# An antibody Fv at the helices and strands of an ABM domain-containing protein

The starting design is an antibody Fv, a heavy-chain and a light-chain variable domain set against an ABM domain-containing protein. All structures and changes in binding described here come from computation, and none has been checked by experiment. Residues are numbered sequentially along each chain, without an antibody numbering scheme.

Target: MKYIFEIPIKEGYTAEDYAEAWLRASELIQRAPGACGTELHRMIGDPDRLIAIAQWENKASRDAMELQHNPDVAEIVRSAAAFCEIRPIGEFEDPERVVNPSTGH

Starting design: VH: QVQLVQSGAEVKKPGSSVKVSCKASGDIFSFYAISWVRQAPGQGLEWMGGIVPNLDKTNYAPKFQDTVTITADKSTNTVYMEMRSLRSEDTAVYYCASHLYSIFVVSVLDPWGQGTLVTVSS VL: QSALTQPASVSGSPGQSITISCTGTSSDKDIWFFISWYQQHPGKAPKLMIFDDSFRPSGVSNRFSGSKSGNTASLTISGLQVEDEADYYCSSLGDDPTSYVFGGGTKLTVL

Predicted starting complex, target first:
């Protein structure tokens, strides 16, 4: 499954300020059972708008991570709240359809 | 934006129960928690309890644990607060309010429902 | 955070600055001590004015500012206006990130 959220950066701060905190928090979160990686993307044309895409084996594993309070993650989130407002986009299943480029033969 | 619309005012007798609804205009079940906050006449705000529907988690203030049940119905985007064994001192305006629930979110009760007056009298 | 203490009332004249304090009882849960401030006019639902100690949501006047030092948060209203007359509540997370604590409220009177 994929968990996707948008990160608009607050005036007076930079995407780099947030990205450092995001990296530290994500490294801890990715230790949870069922974590399958996460990535942070900057919007083309708006350097102060980011999107994060996290992958998990299933919804149950991500829900279990949300229920386990980690004080180190909470402290990082507290400091990052100065930089941005998180806006969830959605929880998505694995791809229902996939189309790949033709390889030719 | 999500909007919260609550059920109408109610008049109840002591010893009875009340069930107040809080309907959301959009999906609040994927990323949000709903809290219930009451305000007796001339008094301050008092947090009663809350639910995180996506995680099937409820939490109650100790004062309300024995008399309040908070439930959610995903098919209707509605959260309910039921209070049992009503007393006259339970006369209050009852608010629902939402907040984003995620490891990356600091608490913000926004938006609020319009409030539901519950009057408990003989 | 088990309790938040606010003064019962404060007053000021139009154009002045006033400050409302909000004091927590213990700092052993500092990772959850994020203060929000709510404004409530009579008969209305509370309105979020400040979150995460010092941040304003869109649409809230920059006359409202928040700060925190140790266990005490402050809401400051500069350029006081008659419309600012309301009740003000501070709030934080409780012992659990799904629970909340409210201060007792402060009645602001504009003379």
């Amino acid at each position: 499954m994929k968990y996707i959220f948008e990160i608009p950066i607050k005036e007076g701060y930079t995407a780099e300020d947030y990205a450092e905190a995001w990296l530290r928090a994500s490294e801890l979160i990715q230790r949870a059972p069922g974590a399958c990686g996460t990535e942070l993307h900057r919007m083309i044309g708006d350097p102060d708008r980011l999107i994060a895409i996290a992958q998990w084996e299933n919804k149950a594993s991500r829900d279990a991570m949300e229920l386990q309070h980690n004080p180190d993650v909470a402290e990082i989130v507290r400091s990052a709240a100065a930089f941005c407002e998180i806006r969830p986009i959605g929880e998505f299943e694995d791809p229902e359809r996939v189309v790949n480029p033709s390889t030719g033969h | 934006q999500v909007q919260l619309v609550q059920s109408g005012a109610e008049v109840k007798k002591p010893g009875s129960s009340v069930k107040v609804s809080c309907k959301a205009s959009g999906d609040i079940f994927s990323f949000y928690a709903i809290s219930w906050v009451r305000q007796a006449p001339g008094q301050g705000l008092e947090w009663m309890g809350g639910i995180v529907p996506n995680l099937d988690k409820t939490n109650y203030a100790p004062k309300f644990q024995d008399t309040v049940t908070i439930t959610a119905d995903k098919s209707t985007n509605t959260v309910y607060m039921e209070m049992r064994s009503l007393r006259s001192e339970d006369t209050a305006v009852y608010y629902c309010a939402s907040h984003l629930y995620s490891i990356f979110v600091v608490s913000v009760l926004d938006p609020w429902g319009q409030g539901t007056l519950v009057t408990v009298s003989s | 955070q088990s309790a938040l203490t606010q003064p019962a009332s404060v007053s000021g004249s139009p154009g002045q600055s006033i400050t409302i304090s909000c004091t927590g009882t213990s700092s052993d849960k500092d990772i959850w001590f994020f203060i929000s401030w709510y404004q409530q006019h009579p008969g209305k639902a509370p309105k979020l004015m400040i979150f995460d100690d010092s941040f304003r949501p869109s649409g809230v006047s920059n006359r409202f500012s928040g700060s925190k030092s140790g266990n005490t948060a402050s809401l400051t209203i500069s350029g006081l206006q008659v419309e600012d007359e309301a009740d003000y509540y501070c709030s934080s997370l409780g012992d659990d990130p799904t629970s909340y604590v409210f201060g007792g409220g402060t009645k602001l009177t504009v003379l």

In CDR-H3, heavy-chain Ile103 and Phe104 meet a hydrophobic patch that includes target Phe5, Ile29 and Met65, while heavy-chain Leu100 rests on target Pro88. Heavy-chain Phe31, in CDR-H1, lies across the target's strands, and CDR-H2 faces the helix running from Lys59 to Leu67. Light-chain Phe34 and Phe55 touch target Arg78 and Ala82 on another helix.

Each step is compared with the working design, the best one found up to that point.

## CDR-H2 and the tip of CDR-H3

Step 1 mutates heavy-chain Asn54 to Lys, which is expected to make little difference. Asn54 hydrogen-bonds to target Lys59. The lysine instead forms salt bridges with target Asp63, Glu66 and Glu91, but sits near the like charges of Lys59 and Arg62, and heavy-chain Ile103 loses its backbone hydrogen bond to Glu66. Gains and costs plausibly cancel, and Asn54 stays.

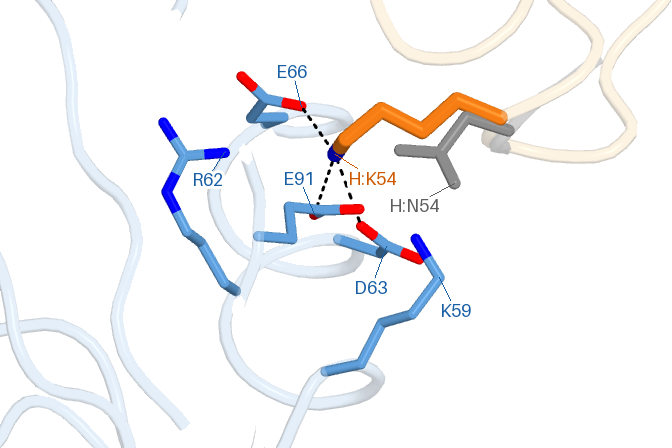
Heavy-chain Asn54 to Lys beside target Lys59, Arg62, Asp63, Glu66 and Glu91, with the old side chain gray, the new one orange and the target blue. Only one of the repeated predictions is pictured each time, with dashes for its possible hydrogen bonds; the text counts only contacts that most of the models share.

Step 2, heavy-chain Phe104 to Asp, leaves the design much less likely to bind, by the model. The ring packs against target Phe5 and Ile29, whereas the variant cannot be placed with confidence. Burying a carboxylate among hydrophobic groups costs it its contact with water, a likely reason for the loss. The mutation is dropped.

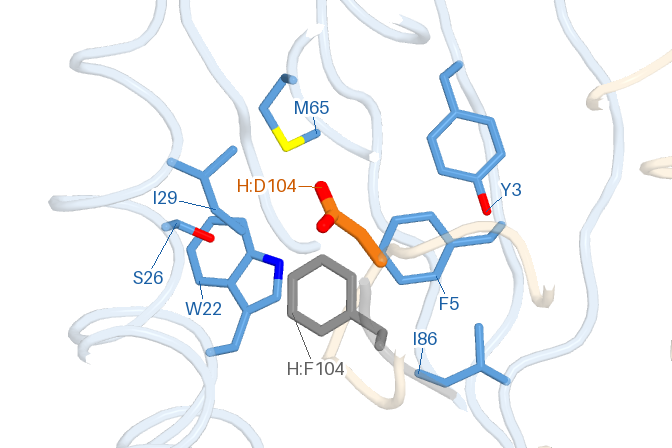
Heavy-chain Phe104 to Asp among target Phe5, Trp22, Ser26 and Ile29.

Step 3 combines heavy-chain Leu55 to His with heavy-chain Phe104 to Tyr, and the pair is expected to help. His55 keeps the leucine's packing on target Asp63 and Leu67, reaches Glu66 and hydrogen-bonds to Asp63. Tyr104 retains Phe5 and Ile29, adds Trp22 and hydrogen-bonds to Ser26. Nearby, heavy-chain Asn54 gains a backbone hydrogen bond to target Lys59, and heavy-chain Tyr101 packs on Glu66 and Leu67. Each mutation adds a polar partner without giving up packing, but their contributions cannot be separated. Both enter the working design.

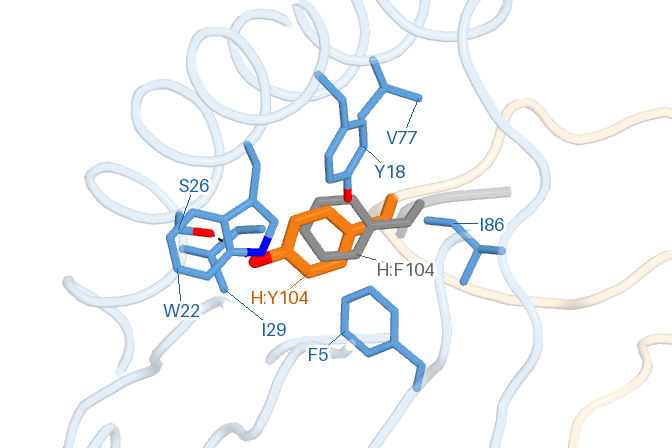
Heavy-chain Phe104 to Tyr with target Phe5, Trp22, Ser26 and Ile29.

## The rim: CDR-H1 and CDR-L2

In step 4, heavy-chain Ile28 to Asn makes binding more likely, by the model. The isoleucine has no lasting contact with the target. Asparagine packs on target Pro88 and hydrogen-bonds to its backbone, something a hydrocarbon side chain cannot do. That appears to outweigh a lost contact between light-chain Phe33 and target His69. Asn28 is carried forward.

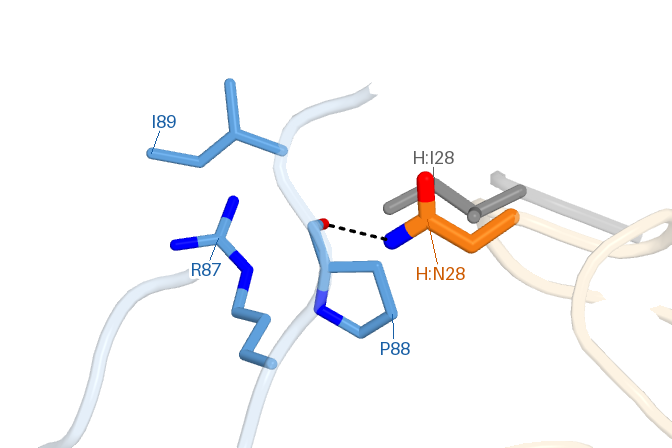
Heavy-chain Ile28 to Asn next to target Arg87, Pro88 and Ile89.

Step 5 changes light-chain Asp52 to Thr and is expected to help. Both residues pack on target Arg78, so the contacts do not explain the gain. Notice that the aspartate shows no salt bridge here: being near an opposite charge does not guarantee a useful pairing. Thr52 joins the working design.

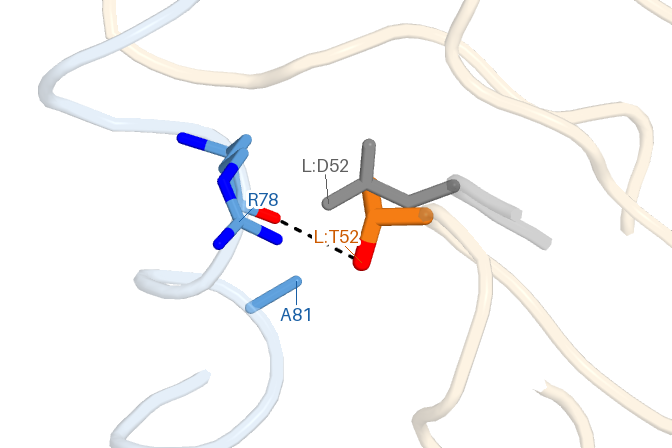
Light-chain Asp52 to Thr near target Arg78 and Ala81.

## CDR-H3 and the strand face

Heavy-chain Tyr104 to Asp, step 6, is expected to hurt badly. Tyrosine packs on target Phe5, Trp22 and Ile29 and hydrogen-bonds to Ser26, while the aspartate variant has no reliable modelled position. As in step 2, a short, charged side chain seems a poor substitute for a ring. Tyr104 remains.

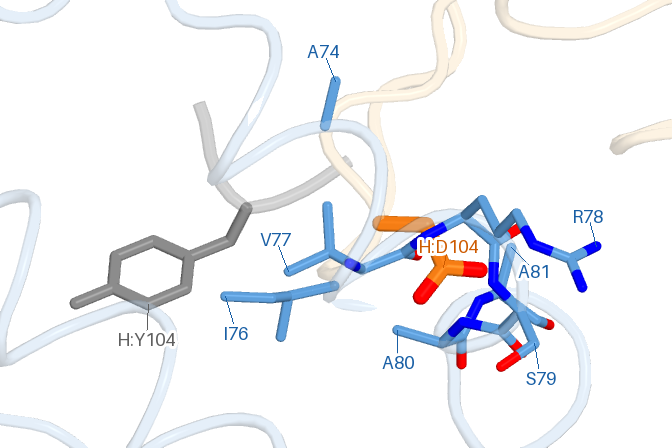
Heavy-chain Tyr104 to Asp, overlaid on the earlier design's pose, with target Ala74, Val77, Arg78 and Ala81.

With heavy-chain Phe31 to Tyr in step 7, the design is far less likely to bind, by the model. Phe31 lies on target Tyr3, Pro88, Gly90 and Glu91, and the variant's placement is uncertain. The added hydroxyl may have no room against the strands, though no trustworthy structure shows this. Phe31 is retained.

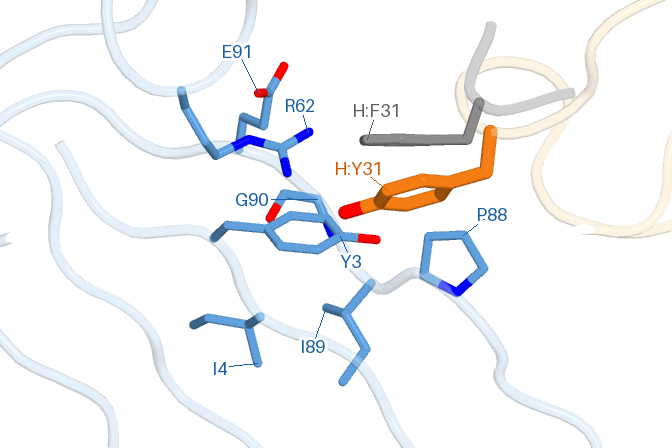
Heavy-chain Phe31 to Tyr, overlaid on the earlier design's pose, with target Tyr3, Pro88, Gly90 and Glu91.

Step 8, heavy-chain Val108 to Asp, is expected neither to help nor to hurt appreciably. Neither side chain holds a contact with the target, which probably explains why a charge is tolerated. Light-chain Trp32 and Asp96 pick up packing on target Ala74 and His69 respectively, with no clear benefit. The working design is unchanged.

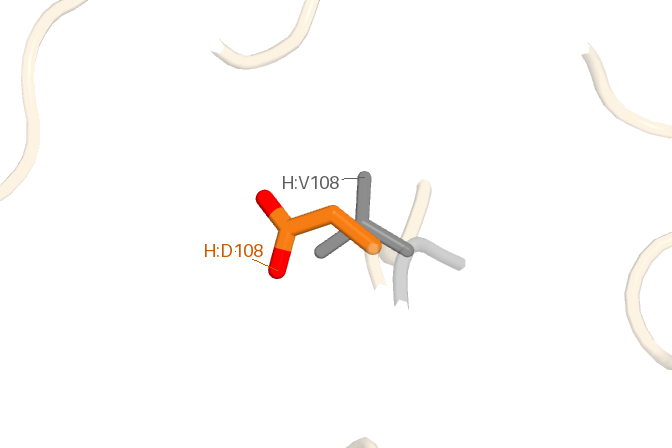
Heavy-chain Val108 to Asp, with no target residue near enough to draw.

Step 9 takes heavy-chain Leu100 to Trp, and this is expected to hurt severely. Leucine fits against target Ile86 and Pro88, but with tryptophan no dependable complex emerges. Both are hydrophobic, so the size or shape of the rigid indole is the likelier problem. Leu100 stays.

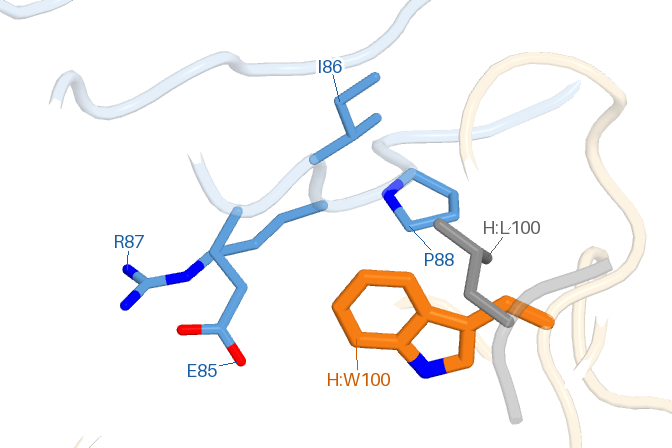
Heavy-chain Leu100 to Trp beside target Glu85, Ile86, Arg87 and Pro88.

After heavy-chain Tyr104 to Trp in step 10, the design is about as likely to bind as before, by the model. Tryptophan keeps target Phe5, Trp22 and Ile29 and adds Ala25, but gives up the hydrogen bond to Ser26. Light-chain Phe55 also leaves target Ala82. This pocket seems to accept a larger ring, with extra packing perhaps offsetting the losses. Tyr104 is kept.

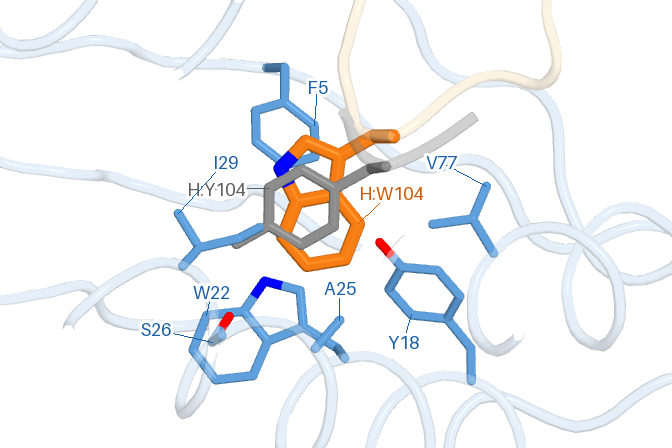
Heavy-chain Tyr104 to Trp among target Phe5, Trp22, Ala25, Ser26 and Ile29.

Step 11 pairs heavy-chain Phe31 to Leu with heavy-chain His55 to Tyr, a combination expected to hurt. Leu31 still touches target Pro88 and Glu91 but no longer Tyr3 or Gly90. Tyr55 packs as histidine does, with its hydrogen bond going to target Arg62 instead of Asp63. Heavy-chain Asn54 loses its backbone bond to Lys59 and heavy-chain Tyr101 its packing on Leu67, while light-chain Thr52 gains target Ala81. This step alone cannot assign the blame, and the pair is set aside.

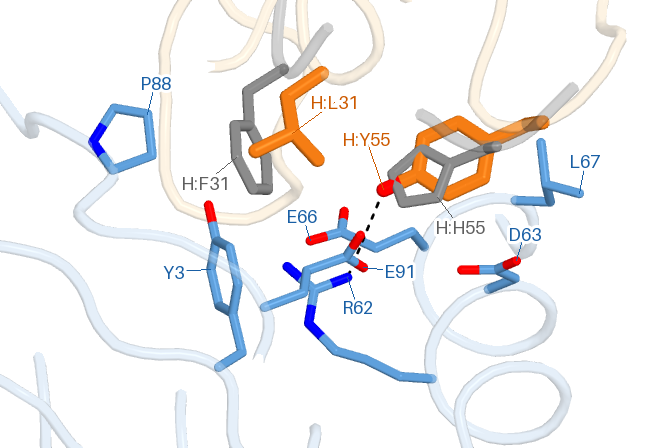
Heavy-chain His55 to Tyr and Phe31 to Leu, with target Tyr3, Arg62, Asp63, Glu66, Leu67, Pro88 and Glu91.

## The light-chain loops and their CDR-H3 neighbors

Step 12 mutates light-chain Pro97 to Asn, making binding much less likely, by the model. This CDR-L3 proline only grazes target Leu67, Gln68 and His69, yet the variant cannot be positioned reliably. Such light contact does not explain the loss. Proline restricts the backbone, so it may be holding the loop in shape. It stays.

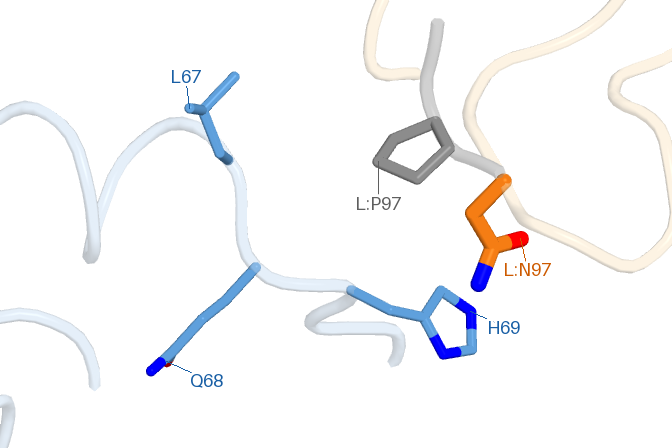
Light-chain Pro97 to Asn, overlaid on the earlier design's pose, near target Leu67, Gln68 and His69.

Heavy-chain Leu100 to Asp, in step 13, is expected to hurt a great deal. The arrangement with leucine on target Ile86 and Pro88 gives way to an uncertain one. Aspartate branches much as leucine does, but those nonpolar side chains offer nothing to a charge, so the mismatch is probably chemical. The mutation is discarded.

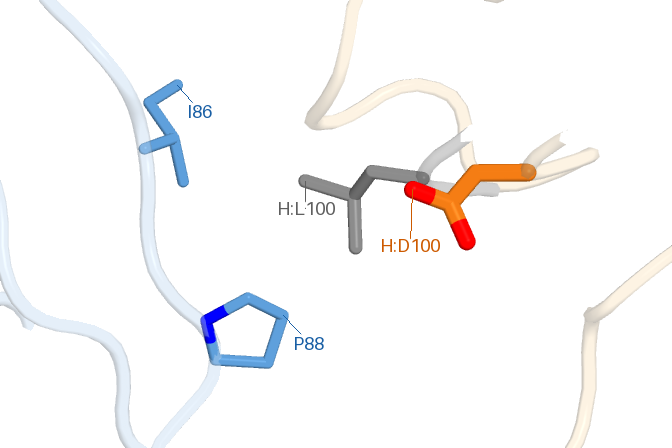
Heavy-chain Leu100 to Asp against target Ile86 and Pro88.

In step 14, light-chain Thr52 to Ile makes the design far less likely to bind, by the model. Isoleucine still packs on target Arg78, but heavy-chain Val106 loses its contacts with target Val77 and Arg78. The bulkier side chain, which lacks a hydroxyl, may disturb how the two chains meet this helix. Of the residues tried here, the small, neutral, polar threonine fares best and is retained.

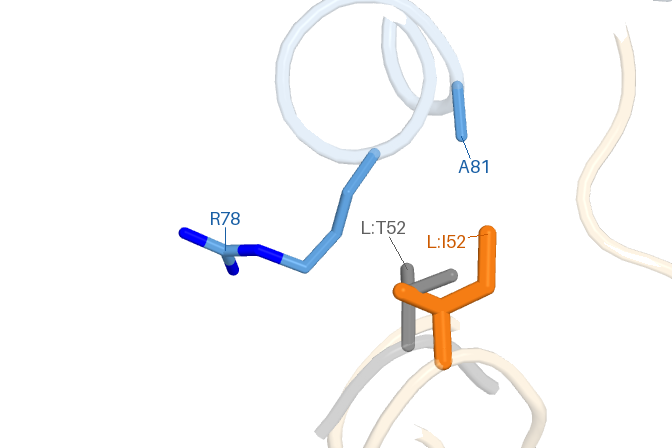
Light-chain Thr52 to Ile near target Arg78 and Ala81.

Step 15, heavy-chain Leu100 to Tyr, is expected to hurt heavily. No credible pose replaces the leucine's packing on target Ile86 and Pro88. Taken with tryptophan and aspartate, this suggests a site that needs both moderate size and nonpolar character. Leu100 remains in the working design.

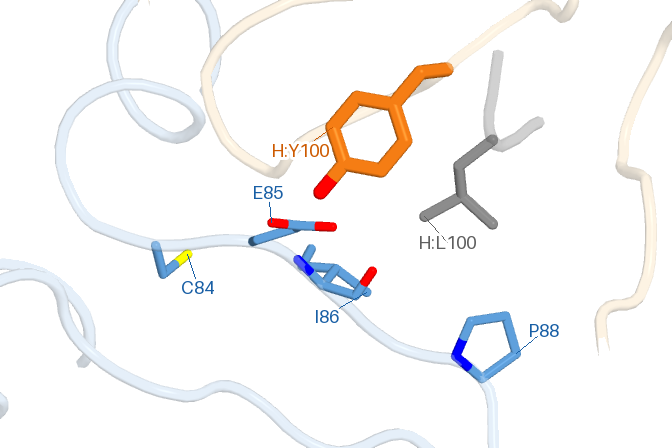
Heavy-chain Leu100 to Tyr, overlaid on the earlier design's pose, with target Cys84, Glu85, Ile86 and Pro88.

## Around the Lys59–Leu67 helix

Step 16 makes heavy-chain Tyr101 to Asn together with light-chain Phe51 to Tyr, and the result is much less likely to bind, by the model. Tyr101 packs on target Glu66 and Leu67 and hydrogen-bonds to the Glu66 backbone, while Phe51, a framework residue, touches target Ala81. The variant's position is unresolved. Asparagine may be too short, or the new hydroxyl may crowd its surroundings, so either mutation could be responsible. Neither is adopted.

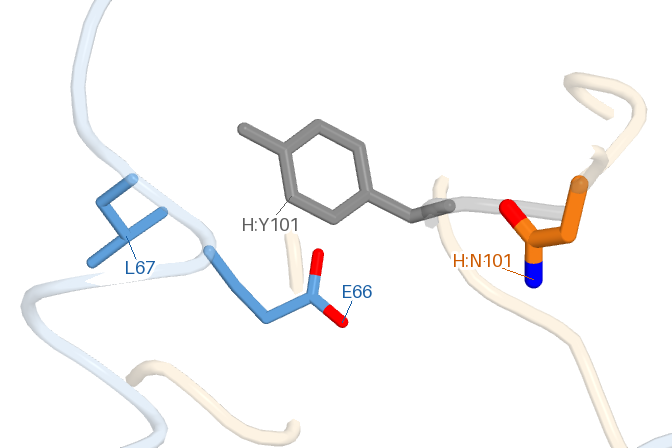
Heavy-chain Tyr101 to Asn, overlaid on the earlier design's pose, beside target Glu66 and Leu67.

Step 17 makes heavy-chain His55 to Tyr on its own, which is expected to help. The longer side chain keeps the packing on target Asp63, Glu66 and Leu67 and moves the hydrogen bond from Asp63 to Arg62. Elsewhere, heavy-chain Tyr32 gains target Pro88, and light-chain Phe51 and Phe55 gain Ala82 and Arg78 respectively. Heavy-chain Val105 and Val106 lose Ile86 and Val77 respectively, so the benefit may reflect a broader resettling. Tyr55 is carried forward, and its effect alone points to Leu31 as the likely liability in step 11.

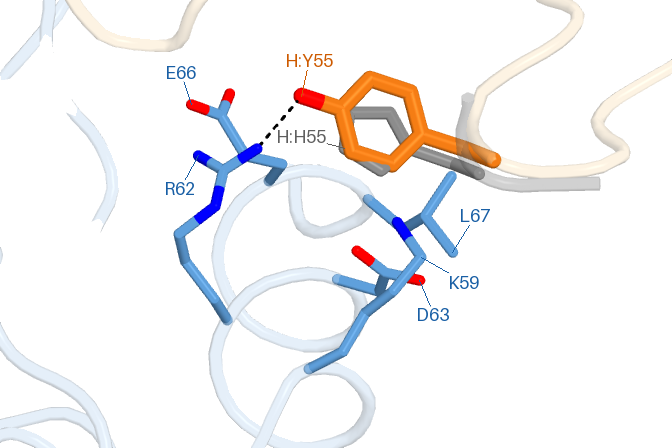
Heavy-chain His55 to Tyr with target Lys59, Arg62, Asp63, Glu66 and Leu67.

## The whole interface

The best design overall carries heavy-chain Ile28 to Asn, Leu55 to Tyr and Phe104 to Tyr, plus light-chain Asp52 to Thr. By the model, it is far more likely to bind than the starting design, and its interface is predicted with confidence.

Final design: VH: QVQLVQSGAEVKKPGSSVKVSCKASGDNFSFYAISWVRQAPGQGLEWMGGIVPNYDKTNYAPKFQDTVTITADKSTNTVYMEMRSLRSEDTAVYYCASHLYSIYVVSVLDPWGQGTLVTVSS VL: QSALTQPASVSGSPGQSITISCTGTSSDKDIWFFISWYQQHPGKAPKLMIFTDSFRPSGVSNRFSGSKSGNTASLTISGLQVEDEADYYCSSLGDDPTSYVFGGGTKLTVL

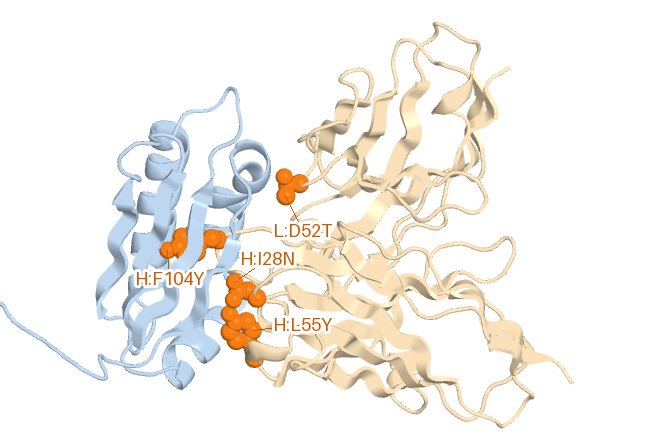
The final complex, with the target pale blue, the binder pale orange and the side chains that differ from the start as orange spheres.

At the center, the predictions favor an aromatic ring at heavy-chain position 104, against target Phe5, Trp22 and Ile29, with tyrosine and tryptophan about equal. Heavy-chain Ile103 and Tyr101 hold target Glu66 alongside it. Around target Pro88, they favor a close fit from heavy-chain Leu100 and Phe31, with heavy-chain Asn28 bonding to the backbone.

At the edges, they favor side chains that both pack and hydrogen-bond. Heavy-chain Tyr55 does this on the helix bearing target Arg62. Light-chain Thr52 does it at target Arg78 in the final model, next to a salt bridge from light-chain Asp53.

The predictions argue against aspartate at heavy-chain 100 or 104, large rings at heavy-chain 100, tyrosine and probably leucine at heavy-chain 31, isoleucine at light-chain 52, and asparagine in place of light-chain Pro97. Added charge at heavy-chain 54 or 108 brings no predicted gain. The pattern they favor is a well-fitted hydrophobic center bordered by neutral hydrogen-bonding groups.